# Side-chain replacements in an antibody against CyaY

The target is the iron-sulfur cluster assembly protein CyaY from Burkholderiales.

Target sequence: MTDLEFLNLAELLLRHVEASCDRFNDETDADIDAQRAGGMVTLSFANGSQIVLNQQKPLHEMWLAAKSGGYHFKWQEGAWTDTKGQGEMLQILSREASAQSGLSLAF

Starting antibody Fv, numbered sequentially along each chain: VH: EVQLVQSGAEVKKPGASVKVSCKASGYTFTDYNMYWVRQAPGQGLEWIGEILTLLGSTNFNEKFKSRATLTVDTSTSTAYLELSSLRSEDTAVYYCARMISRGYWGQGTLVTVSS VL: DIQMTQSPSSLSASVGDRVTITCKASQNVKLGLAWFQQKPGKAPKGLIRSASKLASGVPSRFSGSGSGTDFTLTISSLQPEDFATYYCQQNYALHLTFGQGTKVEIK

Computed backbone of the complex, before any changes:
Amino acid sequence: MTDLEFLNLAELLLRHVEASCDRFNDETDADIDAQRAGGMVTLSFANGSQIVLNQQKPLHEMWLAAKSGGYHFKWQEGAWTDTKGQGEMLQILSREASAQSGLSLAF
Amino acid sequence: EVQLVQSGAEVKKPGASVKVSCKASGYTFTDYNMYWVRQAPGQGLEWIGEILTLLGSTNFNEKFKSRATLTVDTSTSTAYLELSSLRSEDTAVYYCARMISRGYWGQGTLVTVSS
Amino acid sequence: DIQMTQSPSSLSASVGDRVTITCKASQNVKLGLAWFQQKPGKAPKGLIRSASKLASGVPSRFSGSGSGTDFTLTISSLQPEDFATYYCQQNYALHLTFGQGTKVEIK
């Protein structure tokens, strides 16, 4: 995987996360503030907690920090897969955002 | 109008299990987490756990994790709490609740554990 | 676990009095603080979420303030129907905890 391939895949993921938050805010009582800074998206929830997604270009990884802990993902076989085998990134993001918002969300 | 309607009171012996139901209406069931809280007679509120109704994932108070099971049936918009290996100190009113967005609570289910 | 400590444990006040109840968290809970009212024999009722956001249908004499570790519920002019027990609850951590309650009695 080249740096350019990684950056393109990471950009698509971050755009999908932002679009998902817009959808949740339009369709539900979600009050999720998604702020983008380059290769990073920060989700802020009503209780003051956050989820941070950022790219780690030297590793070709996407990193996710939530209340439950930190997760690292590599692109494998068409998906962002946790490097410790805990599952797929959007599933983990959905689980953690649901817990931190009180709404049941699917990214 | 959001409503959470719980199953009726239960009397159980020590060592038995109880399953409390919570039927939701007036909103899209899979949009909100469901929380379970109990209150022993004359005591305060104690969180048992939550279920993420869309995904089925659960979070528990560690005190209950080995004995509590939370499930949902999305086709009937119903959440369930099952508590096993009952003891006399499990005597309490059990509530389901939708807490974070707007605080809606079920009417409560009294579970009495006595020999 | 984050311990929530309420003060006072009980109080008596007259109709029209300003009543203040405090809630202290053992750790920073940012804005993840809710207040509930419970009347004898009834389920709790949500008053305040996110430290200061009044729930729909709650009279404007109720207000909440604070962030971090120190929070306050204020009833600006106590009414006879405000006889109840009040609980704070943090929802910042994944493991939710309640304060021990404050019983408000009307003279």

All structures and binding effects here are computed, not measured, and may be mistaken.

1. The first design makes VH Tyr32→Ile + VL Tyr92→Trp, and predicted binding is greatly reduced. Originally, VH Tyr32 in CDR-H1 hydrogen-bonds to target Asp29 and rests against Leu103, while VL Tyr92 in CDR-L3 covers target Asn47, Gly48, Ser49 and Lys67. The altered antibody cannot be placed reliably on CyaY, so neither replacement can be singled out. The starting antibody remains the reference, the best design so far.

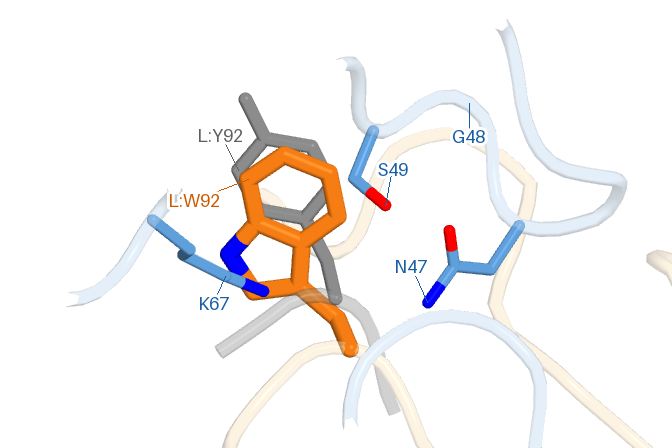
VL Tyr92→Trp, with the old side chain gray, the new one orange, and target Asn47, Gly48, Ser49 and Lys67 blue. Throughout, dashed lines are the polar contacts of just the one model drawn; a bond that most other predictions lack is treated as absent in the text.

2. With VH Asp31→Asn + VL Lys30→Asn + VL Leu31→Lys, predicted affinity rises. VH Asn31 in CDR-H1 keeps the backbone hydrogen bond to target Ser104 and adds contact with Thr28. A neutral amide may suit the acidic loop around Thr28 better than a carboxylate. The two CDR-L1 positions retain their contacts with target Gly48 and Asn47, while VH Leu55 loses target Arg95. No single replacement can take the credit, and all three enter the reference.

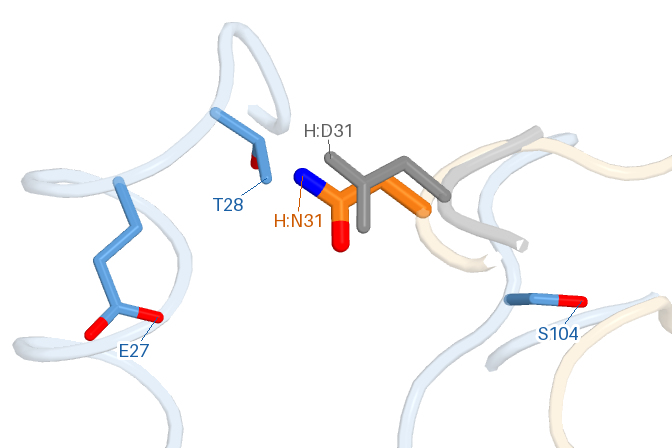
VH Asp31→Asn beside target Glu27, Thr28 and Ser104.

3. VH Leu52→Ile, in CDR-H2, is computed to be favorable. Isoleucine still lies against the target's helical Arg95 and Ser98 but also reaches Ser104. Nearby, VH Leu54 gains contact with target Leu105, and VH Leu55 recovers target Arg95. Branching closer to the backbone seems to improve the loop's fit without adding bulk. The replacement is carried forward.

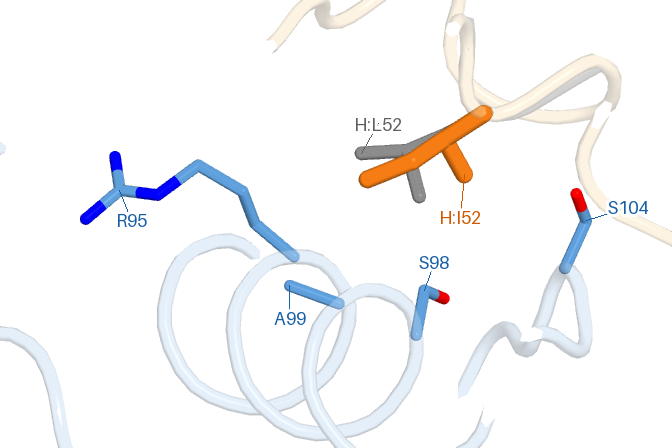
VH Leu52→Ile among target Arg95, Ser98, Ala99 and Ser104.

4. For VH Leu55→Arg, also in CDR-H2, computed binding goes down. Leucine sits against target Ser94 and Arg95, whereas arginine only grazes Gln91, Ser94, Leu105 and Ala106. VH Tyr32 also loses its hydrogen bond to target Asp29, and VH Leu54 its contact with target Leu105. A positive charge may be unwelcome beside the target's arginine. The reference keeps leucine.

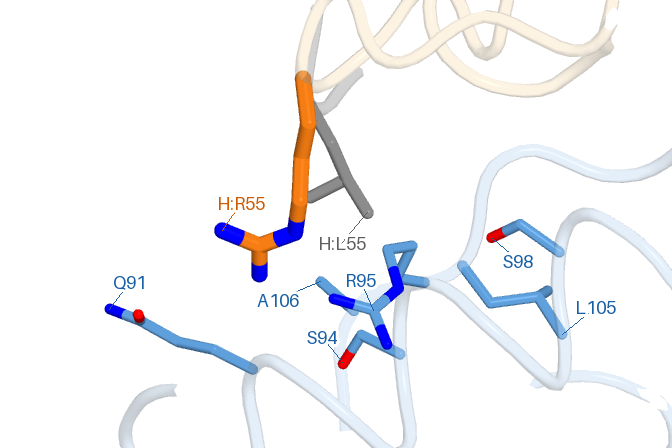
VH Leu55→Arg near target Gln91, Ser94, Arg95, Leu105 and Ala106.

5. VH Thr53→Val leaves predicted binding essentially unchanged. This CDR-H2 threonine hydrogen-bonds to target Ser104 through both backbone and side chain. Valine, similar in shape but lacking the hydroxyl, keeps only the backbone bond. The hydroxyl therefore appears to add little, perhaps because bonding to the target barely repays its separation from water. Threonine stays.

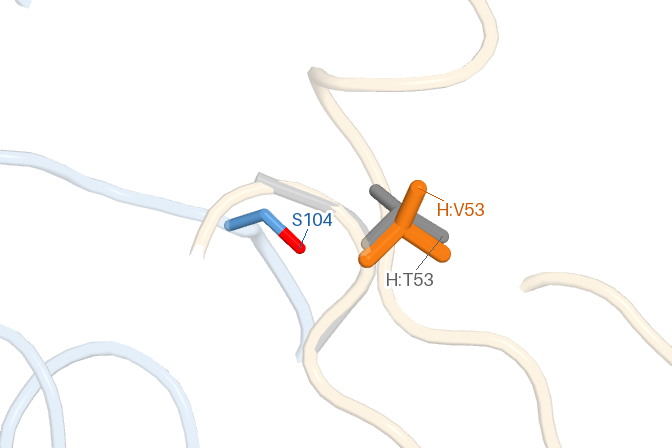
VH Thr53→Val next to target Ser104.

6. Combining VH Leu55→Asp + VL Lys31→Arg + VL Tyr92→Gln makes predicted affinity fall sharply. In the reference, these positions meet target Ser94 and Arg95, the Asn47 backbone, and the patch around Gly48, respectively. No dependable complex emerges, so new contacts cannot explain the result. Losing the leucine and the aromatic ring plausibly costs packing surface. None of the replacements is kept.

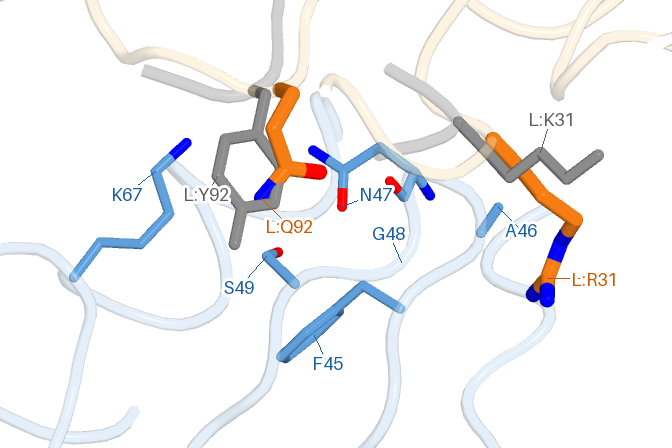
VL Tyr92→Gln + VL Lys31→Arg with target Phe45 through Ser49 and Lys67.

7. The predicted effect of VH Tyr32→Arg + VH Ile52→Val + VH Leu54→Glu is strongly negative. VH Arg32 forms a salt bridge with target Asp29 in place of a hydrogen bond, but CDR-H2 loses packing. VH Val52 and VH Leu55 no longer reach target Arg95, and VH Glu54 keeps target Ser104 while giving up Leu105 and Ala106. These losses may outweigh any gain from the charge pair. The reference stands.

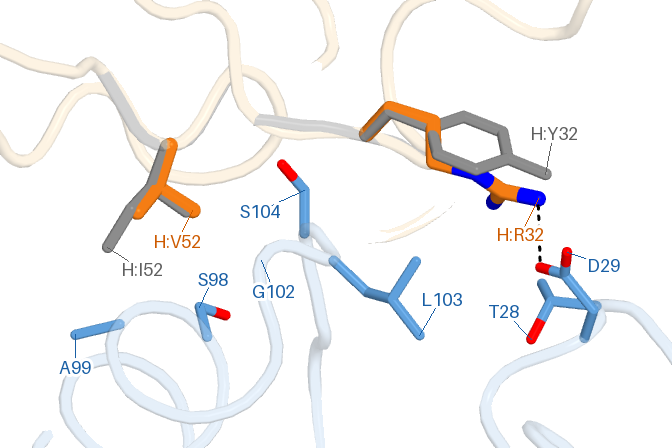
VH Tyr32→Arg + VH Ile52→Val with target Asp29, Ser98, Leu103 and Ser104.

8. With VL Asn30→Asp + VL Ser50→Ala + VL Asn91→Pro, one in each light-chain CDR, computed binding goes down steeply. VL Asp30 now only brushes target Gly48, and VL Ala50 lacks the hydroxyl that bonded to the backbone of target Ala46. VL Pro91 preserves the backbone bond to target Asn47, but VL Lys31 and VL Tyr92 lose their contacts there, although the tyrosine gains a hydrogen bond to target Lys67. The patch appears loosened, with no one cause isolated, and the design is dropped.

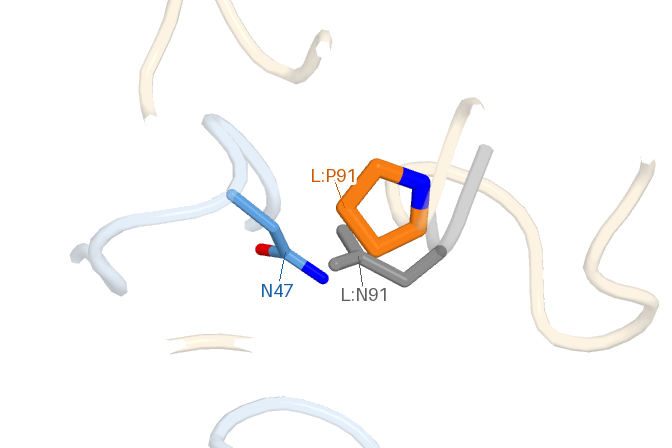
VL Asn91→Pro beside target Asn47.

9. VH Ile100→Lys + VL Lys53→Thr improves predicted binding. In CDR-H3, isoleucine touched target Ser101, whereas lysine lies along Ser101 and Gly102 and hydrogen-bonds to the Ala99 backbone. An amino group plausibly suits this helix end, where carbonyl oxygens are exposed. In CDR-L2, VL Thr53 gives up a salt bridge to target Asp31 and makes no lasting contact. VH Ser101 also loses its bond to target Asp29, and VL Tyr92 its contact with target Asn47. Both replacements join the reference, though their separate contributions are unknown.

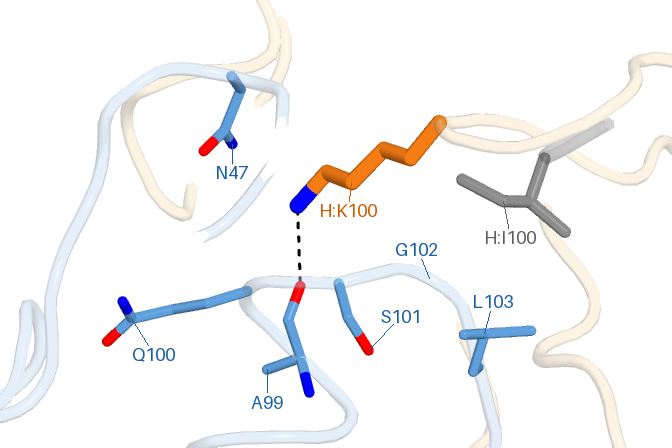
VH Ile100→Lys with target Asn47 and Ala99 through Leu103.

10. VH Thr30→Asn + VH Asn33→Tyr, both in CDR-H1, is computed to be highly unfavorable. VH position 30 only skims target Ser104 either way. VH Asn33, however, hydrogen-bonds to target Ser98, Gly102 and Ser104, and tyrosine retains only the Gly102 backbone bond while laying its ring against the surrounding residues. CDR-H2 also loses contact with target Arg95, Leu105 and Ala106. Bulk probably cannot substitute for this polar network. Neither replacement is retained.

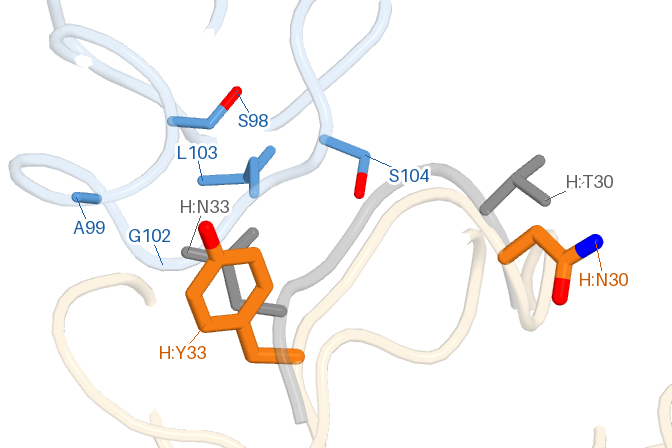
VH Asn33→Tyr + VH Thr30→Asn near target Ser98, Ala99 and Gly102 through Ser104.

11. After VH Lys100→Phe, predicted affinity falls. The ring still covers target Ser101 and Gly102 but cannot hydrogen-bond to Ala99. VH Ser101 regains its bond to target Asp29, while VH Leu55 slips off target Arg95. This single replacement suggests that lysine's amino group offers something packing alone does not. Lysine remains in the reference.

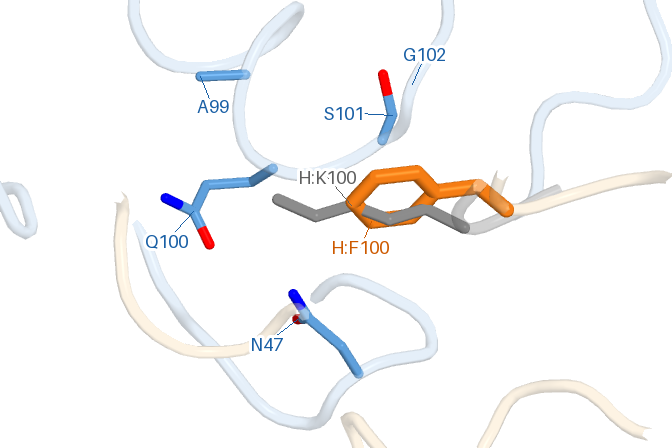
VH Lys100→Phe with target Asn47 and Ala99 through Gly102.

12. For VH Asn31→Asp + VH Lys100→Arg + VL Asn30→Lys, predicted binding is much reduced. VH Asp31 loses target Thr28, while VL Lys30 still meets target Gly48. VH Arg100 trades the bond to target Ala99 for a salt bridge with Asp29 and bonds to the backbones of Asp29, Ala30 and Ser101. Extra polar contacts evidently guarantee nothing, but two replacements from design 2 are also undone, so arginine cannot be blamed alone. The reference holds.

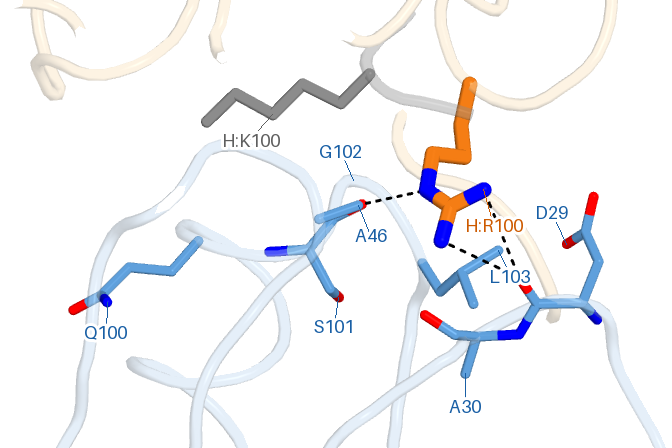
VH Lys100→Arg among target Asp29, Ala30 and Gln100 through Leu103.

13. The predicted effect of VL Lys31→Ile is roughly neutral. Lysine makes a backbone-to-backbone hydrogen bond with target Asn47, and isoleucine instead leans against that residue. This CDR-L1 position seems to accept either a charged or a nonpolar side chain. The reference keeps lysine.

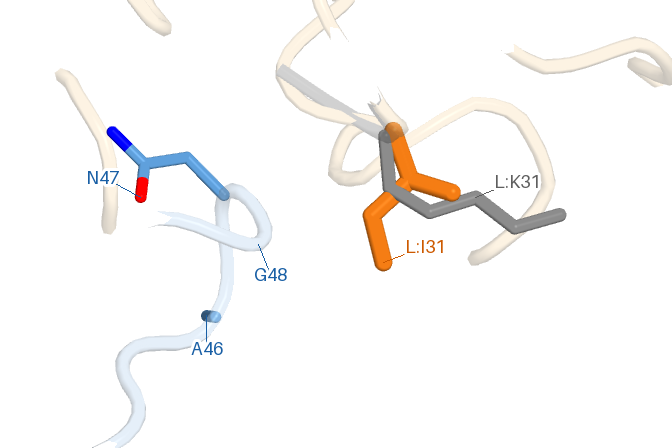
VL Lys31→Ile beside target Ala46, Asn47 and Gly48.

14. With VH Asn33→Thr + VH Leu55→Tyr + VH Arg102→His, predicted affinity falls a long way. VH Thr33 keeps target Gly102 and bonds to the Leu103 backbone, but loses the bonds to Ser98 and Ser104. VH Tyr55 leaves target Arg95 and hydrogen-bonds to Ser94 and Leu105, while VH His102 in CDR-H3 turns a marginal contact with target Asp29 into a hydrogen bond. VH Leu54 loses target Leu105 and Ala106. The losses echo design 10 and may explain the result. Nothing is carried forward.

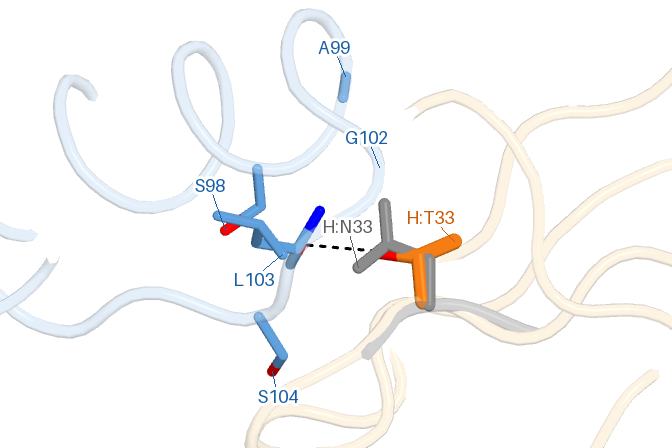
VH Asn33→Thr near target Ser98, Ala99 and Gly102 through Ser104.

15. VH Leu54→Phe is computed to be strongly unfavorable. Leucine spans target Ser104, Leu105 and Ala106, but phenylalanine contacts only Ala106, and VH Asn33 loses a backbone hydrogen bond to target Ser104. Both side chains are hydrophobic, so size and shape probably make the difference. Leucine stays.

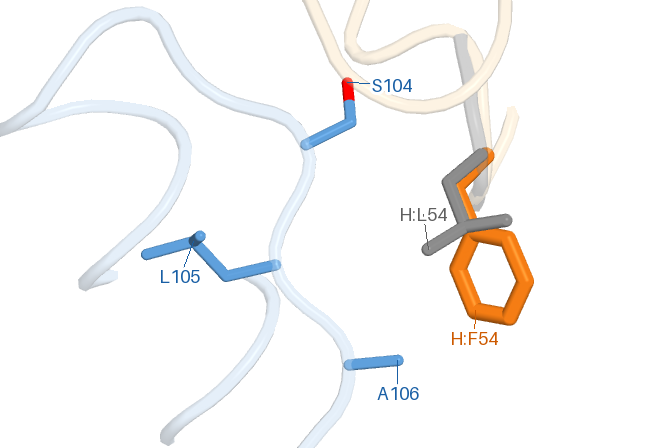
VH Leu54→Phe alongside target Ser104, Leu105 and Ala106.

16. With VH Glu50→Trp, in CDR-H2, computed binding goes down sharply. Glutamate scarcely reaches target Ala99, whereas tryptophan presses against it. VH Lys100 then loses its bond to target Ala99 and its contacts with Ser101 and Gly102. New contacts elsewhere with target Leu103, Asp29 and Asn47 apparently do not compensate. The large ring may crowd lysine out of position, and the replacement is not kept.

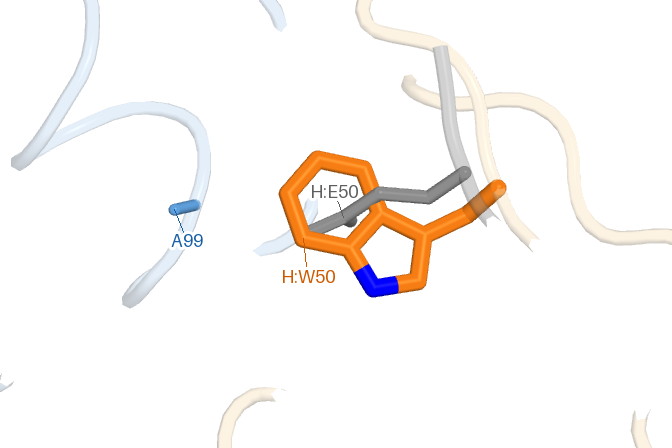
VH Glu50→Trp next to target Ala99.

The best overall is design 9, which differs from the start by VH Asp31→Asn + VH Leu52→Ile + VH Ile100→Lys + VL Lys30→Asn + VL Leu31→Lys + VL Lys53→Thr. Its predicted binding is greatly improved over the start, and its interface is modelled with confidence.

Final sequence: VH: EVQLVQSGAEVKKPGASVKVSCKASGYTFTNYNMYWVRQAPGQGLEWIGEIITLLGSTNFNEKFKSRATLTVDTSTSTAYLELSSLRSEDTAVYYCARMKSRGYWGQGTLVTVSS VL: DIQMTQSPSSLSASVGDRVTITCKASQNVNKGLAWFQQKPGKAPKGLIRSASTLASGVPSRFSGSGSGTDFTLTISSLQPEDFATYYCQQNYALHLTFGQGTKVEIK

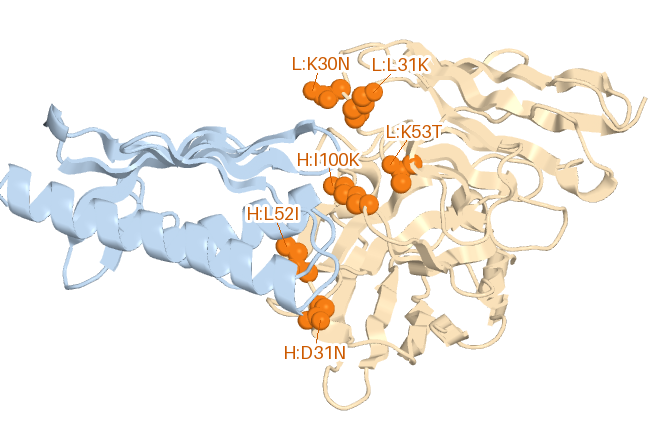
The whole final complex, with CyaY pale blue, the antibody pale orange and the side chains that differ from the start as orange spheres.

Against CyaY, the predictions favor a heavy chain fitted closely to the helix and loop from target Ser94 to Ala106. That means a compact hydrogen-bonding asparagine at VH 33, and aliphatic side chains in CDR-H2: isoleucine at VH 52 and leucines at VH 54 and 55. They also favor lysine at VH 100, reaching the backbone of target Ala99. With less certainty, because the evidence comes from combined replacements, they favor neutral VH Asn31 and aromatic VH Tyr32 near target Thr28 and Asp29, and VL Asn30, Ser50, Asn91 and Tyr92 along target Ala46 to Ser49.

VH 53 tolerates valine and VL 31 isoleucine. The predictions argue against tryptophan at VH 50, phenylalanine at VH 54 or 100, and arginine at VH 55. More broadly, they disfavor designs that gain a salt bridge or hydrogen bond while giving up CDR-H2 packing or the network around VH Asn33.